# Mutating a nanobody against a DUF1491 family protein

The target is a DUF1491 family protein from Maritalea. Its binding site combines several strand residues, one face of a helix and nearby loops.

Target sequence: MSRLRSELWVAALVRRLNSVGDFCVVSRKGDKDAGQIWIEIDHLDGRHTLLAPAPANPDATEKEFIARVEAGDGQTVQSRLAKEVEYDPDFWVVSIETRKADLGLKIVSLN

The binder is a 113-residue nanobody, starting as: QVQLQESGGGLVQPGGSLRLSCAASGTTIRNNVMGWYRQAPGKERELVASIIDEDNTRYAESVEGRFTISRDNVKNTLYLQMNSLKPEDTAMYYCRDYFYRSWGQGTQVTVSS

Folding the sequences together gives this model.
Amino acid sequence: MSRLRSELWVAALVRRLNSVGDFCVVSRKGDKDAGQIWIEIDHLDGRHTLLAPAPANPDATEKEFIARVEAGDGQTVQSRLAKEVEYDPDFWVVSIETRKADLGLKIVSLN
Amino acid sequence: QVQLQESGGGLVQPGGSLRLSCAASGTTIRNNVMGWYRQAPGKERELVASIIDEDNTRYAESVEGRFTISRDNVKNTLYLQMNSLKPEDTAMYYCRDYFYRSWGQGTQVTVSS
């Protein structure tokens, strides 16, 4: 899974989350092979989370993410994503609305 | 500021065709997922078609085979080709940019004999 092409990884995530009743769509298309994958989550209570790819980990068996925004507002998430367009024209955004705490995503911490 | 402007609506007889356009400004739409929605009087707004890229399009069951979504990245414009129009296609049609969560003002399509 960690070596899966970006387009296929995104499609699998969208299918999985929608199959269990979460709202999940692609909102921005990146490079199909290696585009970075960013995930925005609306927790449906005013809180929003923005996940970016974690630094490369050669031991990882799955894609890893770091939180760039934790429990922030939607404007903060939108502003950070708009800024990323200036740095990287080829990243993906997957947009999720869910009350669930666990989406099966590997979120790591930076030290 | 992202702005979306629809055009191409009008009055058409059943079986006719129309092409809707959505000109975007303030952003390039090349990488953004885009869609067309419609809303008939007294009904909720519903998805008609969406496009990730030319190989990844999605249609409401009621329009599949009759409508085609496309875009022109040079003109920065989204299109909806509507063929074999039916009275039930009568609605206000809206363009949406999913990344910026933006809507156009809409263009009216009326299919009437």

Numbering is sequential along each chain and follows no antibody scheme. The target's strands contribute V25 to R28, E40, V93 and S95; its helix, Q78, L81, A82 and V85; its loops, K29 and P89.

All structures and outcomes here are computed predictions, not laboratory measurements. Each variant is made from and compared with the best design so far, called the parent.

## 1. Y100H

Q: What happens when the binder's CDR3 takes Y100H?

A: The variant ranks about the same, and the parent stays. Tyrosine and histidine both only graze target Q78, so there seems little to lose.

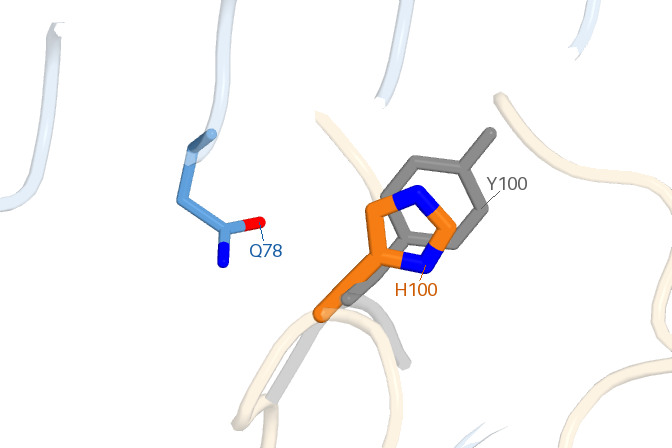
Y100H beside target Q78, with the old side chain gray, the new one orange and the target's residues blue. The close-ups each come from a single predicted structure, whose polar contacts are dashed; only those that persist from model to model count as bonds in the text.

## 2. F99Y

Q: F99Y adds a hydroxyl to the neighboring CDR3 ring. How does it fare?

A: It ranks far worse and is dropped. F99 nestles against target R28, L81, V85, F91 and V93, while the tyrosine variant cannot be placed reliably. This largely nonpolar pocket probably has no room or hydrogen-bond partner for a hydroxyl.

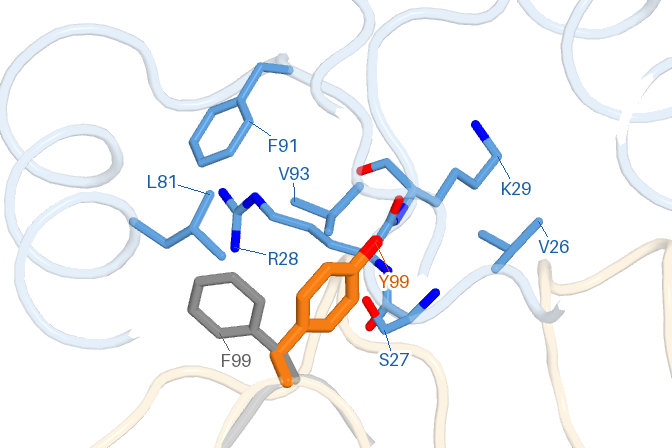
F99Y laid onto the parent's pose, with target R28, L81, F91 and V93.

## 3. Y100W

Q: How does a larger ring system, Y100W, compare?

A: Y100W outperforms the parent in silico and is carried forward. Where tyrosine only brushes target Q78, tryptophan rests against Q78 and A82. Its broader ring likely reaches helix surface that tyrosine and histidine miss.

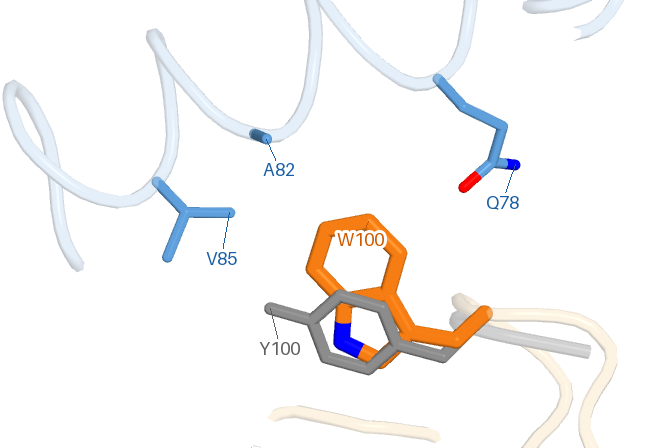
Y100W with target Q78, A82 and V85.

## 4. R101K

Q: R101K exchanges one positive CDR3 residue for another. What follows?

A: This variant ranks better and becomes the parent. Arginine and lysine both form a salt bridge with target E40, so the contacts do not explain the gain.

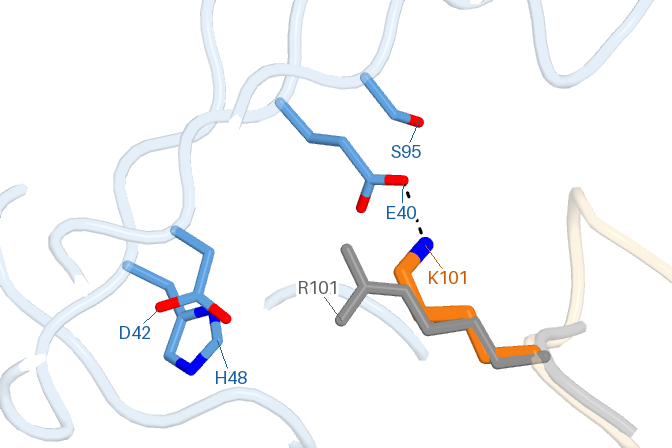
R101K with target E40, D42, H48 and S95.

## 5. F99S

Q: What does the small, polar side chain of F99S do?

A: It underperforms in silico by a wide margin and is discarded. The parent's F99 lies against target R28, L81, V85 and V93, but with serine no dependable binding pose emerges. Serine presumably leaves the pocket unfilled.

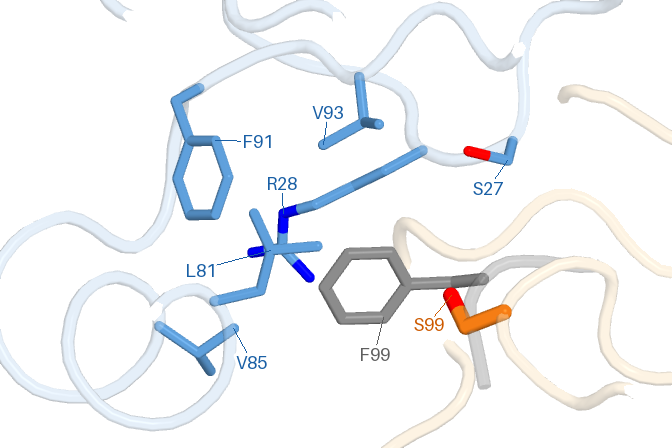
F99S laid onto the parent's pose, with target R28, L81, V85 and V93.

## 6. V33D

Q: V33D puts a negative charge in CDR1. Where does it rank?

A: It ranks worse, so valine stays. Aspartate keeps the backbone hydrogen bond and packing with target S27 but loses contact with V26. Binder F99 also loses its backbone bond to S27, although binder I52 and Y98 gain contacts. Shielding a charge from water beside this strand may be costly.

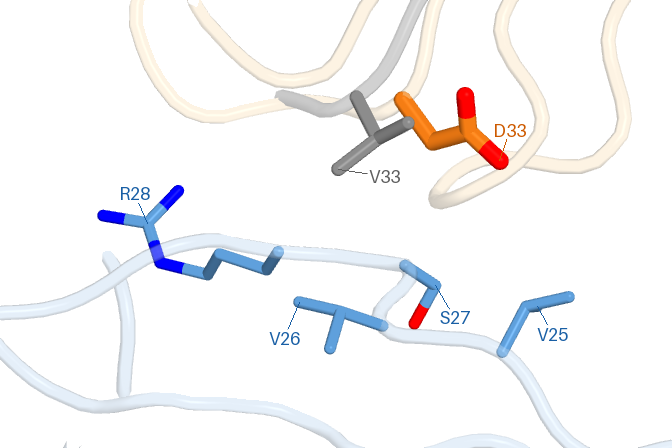
V33D with target V25, V26, S27 and R28.

## 7. N31S and I52A

Q: What comes of shortening two side chains, with N31S in CDR1 and I52A in CDR2?

A: The pair ranks far worse, and neither is kept. Serine retains contact with target R28 and backbone pairing with K29, but loses asparagine's additional hydrogen bond to the K29 backbone. Alanine scarcely reaches K29, which isoleucine leans on. Either loss, or both, could be responsible.

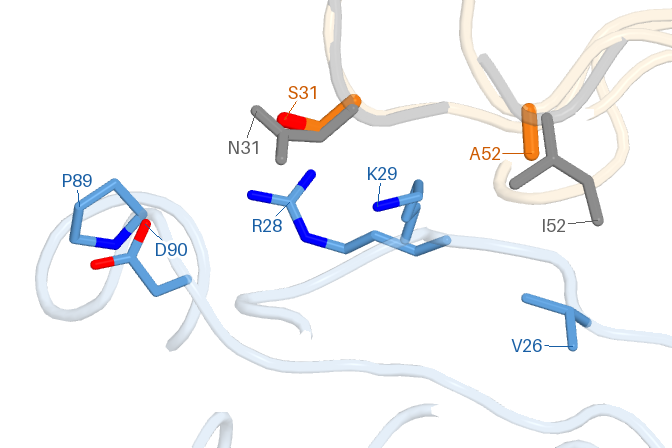
N31S and I52A with target V26, R28, K29, P89 and D90.

## 8. D53L

Q: In CDR2, D53 lies near both target E7 and K29. What is the effect of D53L?

A: The mutation underperforms heavily in silico, and the parent stands. Leucine still touches K29 and removes the like-charge pairing with E7, but cannot form aspartate's salt bridge to K29. That attraction appears to outweigh the repulsion.

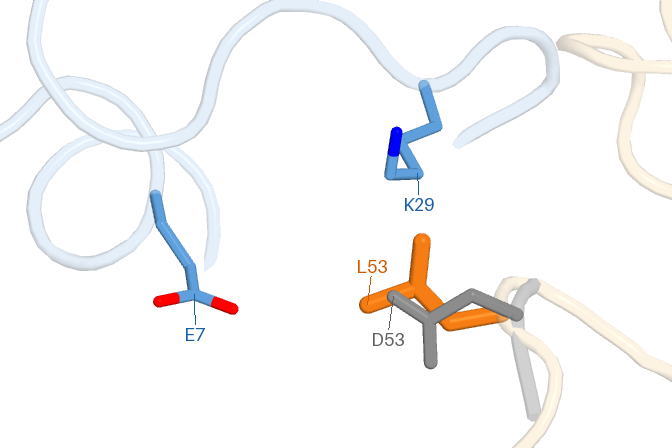
D53L with target E7 and K29.

## 9. V33Y

Q: How does CDR1 respond to the aromatic ring of V33Y?

A: The variant ranks worse and is set aside. Tyrosine keeps its hold on target S27 and trades V26 for V25. Although CDR3 gains contacts, binder N31 and N32 lose hydrogen bonds to target K29 and R28, respectively, suggesting that the bulky ring displaces CDR1.

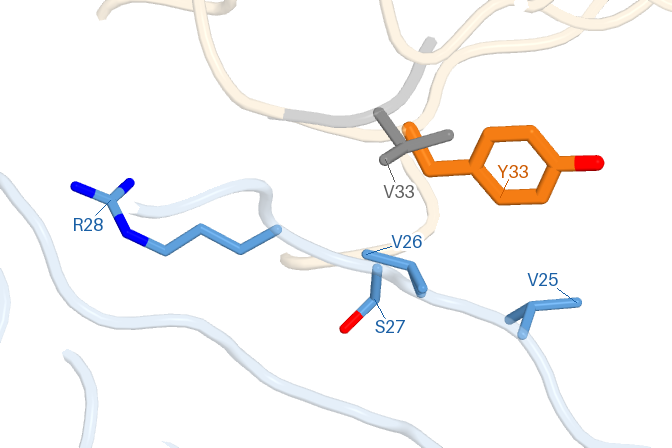
V33Y with target V25, V26, S27 and R28.

## 10. F99I

Q: F99I replaces the ring with a branched nonpolar side chain. What results?

A: It underperforms in silico, so F99 remains. Isoleucine contacts target S27, R28 and V93 but misses L81 and V85, which binder W100 now touches. Nonpolar character seems to preserve the pose, while phenylalanine better spans the gap from strand to helix.

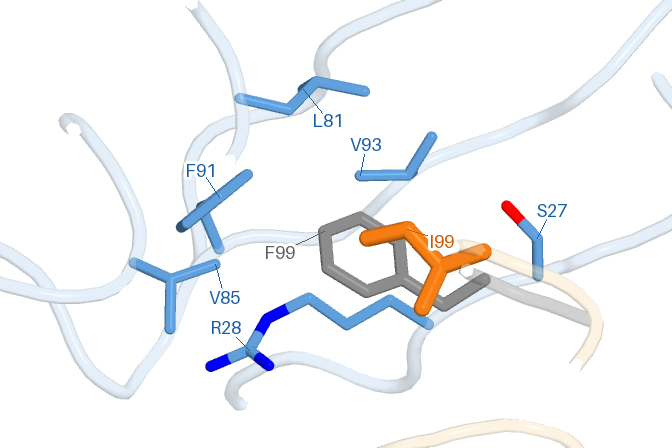
F99I with target S27, R28, L81, V85 and V93.

## 11. I52F

Q: What about the opposite exchange in CDR2, I52F?

A: I52F ranks worse and is not retained. Packing moves from target K29 to V26, and binder F99's backbone bond with target S27 gives way to packing. The rigid ring may fit this spot awkwardly.

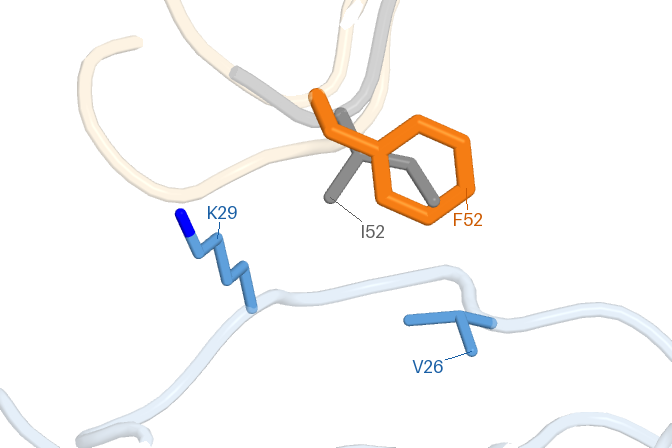
I52F with target V26 and K29.

## 12. V33L and Y98L

Q: How do V33L in CDR1 and Y98L in CDR3 perform together?

A: They outperform the parent in silico, and both carry forward. L33 keeps the backbone bond with target S27 and reaches V25 instead of V26, while L98 gives up most of tyrosine's contact with S27. Among other shifts, binder I52 gains target R28 and binder W100 gains target L81. The interface may settle more snugly, but neither mutation can be credited alone.

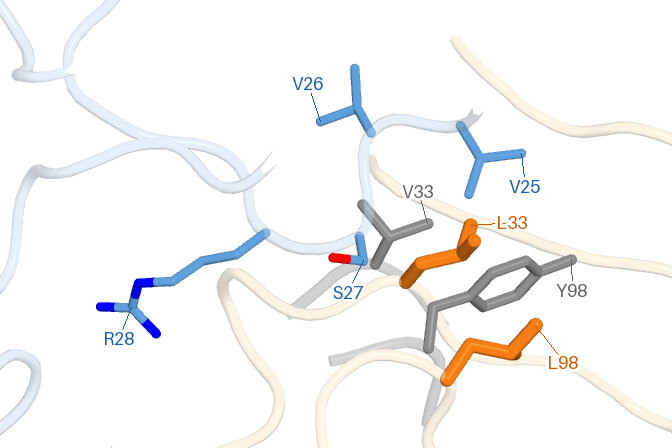
V33L and Y98L with target V25, V26, S27 and R28.

## 13. I52M

Q: Where does a flexible nonpolar side chain, I52M, leave the design?

A: It ranks roughly level with the parent, which stays. Methionine keeps isoleucine's contacts with target V26, R28 and K29 and adds S27, while binder D53 loses its packing against K29. These changes may offset each other.

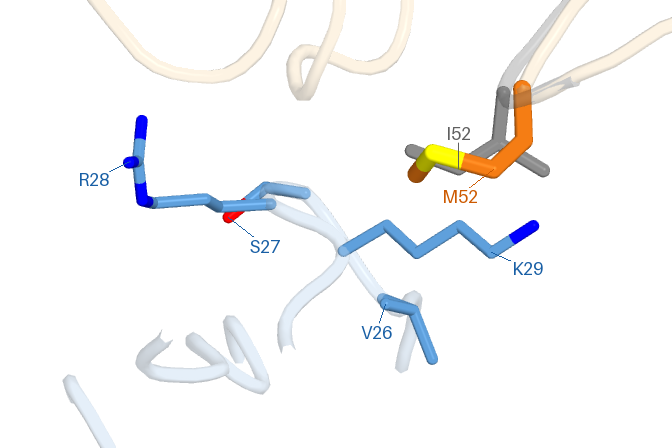
I52M with target V26, S27, R28 and K29.

## 14. L33N

Q: L33N introduces a neutral, polar side chain of similar size. How does it rank?

A: The ranking is essentially unchanged, and L33 is kept. Asparagine loses contact with target V25 but hydrogen-bonds to the V26 backbone and preserves the pairing with S27. The new bond plausibly compensates for lost packing.

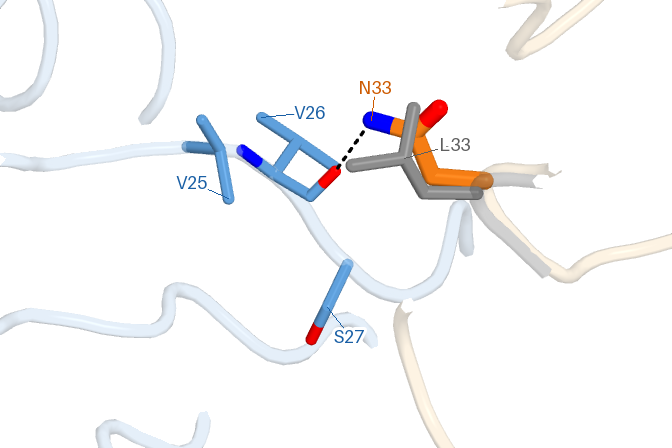
L33N with target V25, V26 and S27.

## 15. I52N and L98R

Q: What happens when I52N adds polarity to CDR2 and L98R adds charge to CDR3?

A: The combination ranks far worse and is rejected. N52 makes no lasting contact, whereas isoleucine covers target V26, R28 and K29. R98 reaches target F23, and binder E54 forms a salt bridge with K29 while approaching the negative target E7. Lost packing at binder position 52 is a likely contributor, though the mutations are not tested separately.

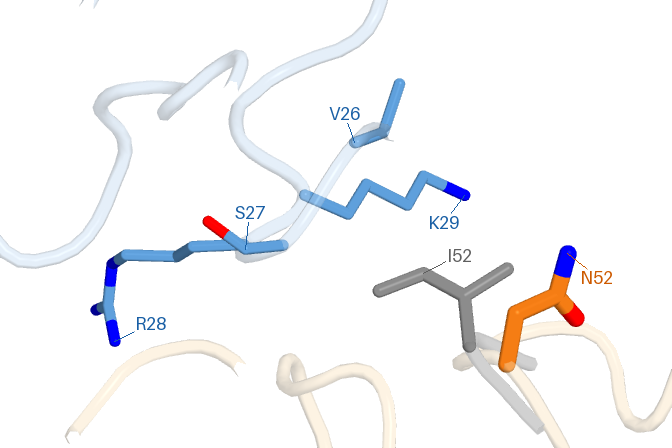
I52N with target V26, S27, R28 and K29.

## 16. L98Q and W100H

Q: How does the CDR3 pair L98Q and W100H compare?

A: It underperforms in silico, leaving the parent in place. Glutamine settles against target S27, but histidine only skims Q78, where tryptophan covers Q78, L81, A82 and V85. Binder N31 also loses a hydrogen bond to target K29. Uncovering the helix probably matters, though L98Q may contribute.

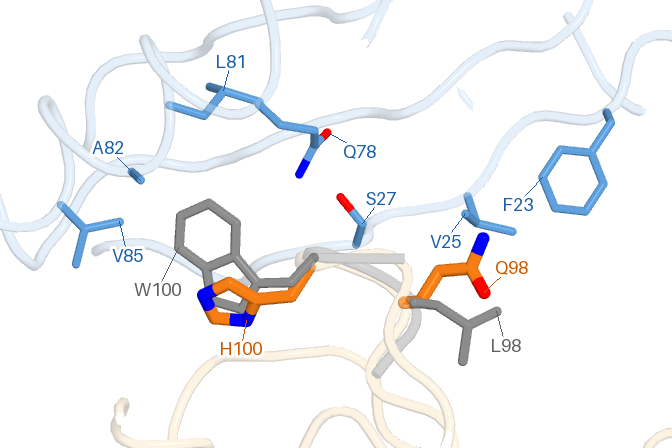
L98Q and W100H with target S27, Q78, L81, A82 and V85.

## The resulting design

The best design is variant 12, which carries V33L, Y98L, Y100W and R101K. It ranks far better than the start, and its interface is predicted with confidence.

Its sequence: QVQLQESGGGLVQPGGSLRLSCAASGTTIRNNLMGWYRQAPGKERELVASIIDEDNTRYAESVEGRFTISRDNVKNTLYLQMNSLKPEDTAMYYCRDLFWKSWGQGTQVTVSS

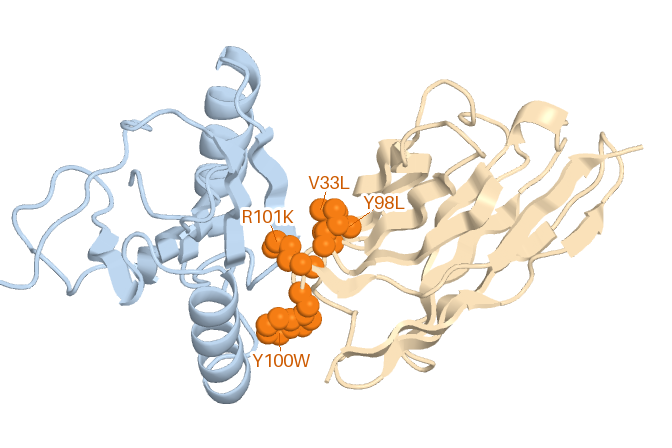
The whole final complex, with the target pale blue, the binder pale orange and the side chains of V33L, Y98L, Y100W and R101K as orange spheres.

## What this target wants from a binder

In CDR3, the predictions favor phenylalanine at 99, between the target's strands and helix, and tryptophan at 100, across the helix. They also favor two salt bridges: binder D53 with target K29, and binder 101, preferably lysine, with target E40.

Along the target's V25 to K29 stretch, the favored designs keep backbone hydrogen bonds from binder N31 and position 33. Position 33 suits a medium-sized, uncharged side chain such as leucine or asparagine, while 52 suits nonpolar isoleucine or methionine. Position 98 appears to need little direct contact.

The predictions argue against a polar or smaller residue at binder position 99, aspartate or tyrosine at 33, phenylalanine at 52 and loss of the charge at 53. Small or polar residues at 52 also look unfavorable, though that evidence comes only from paired mutations.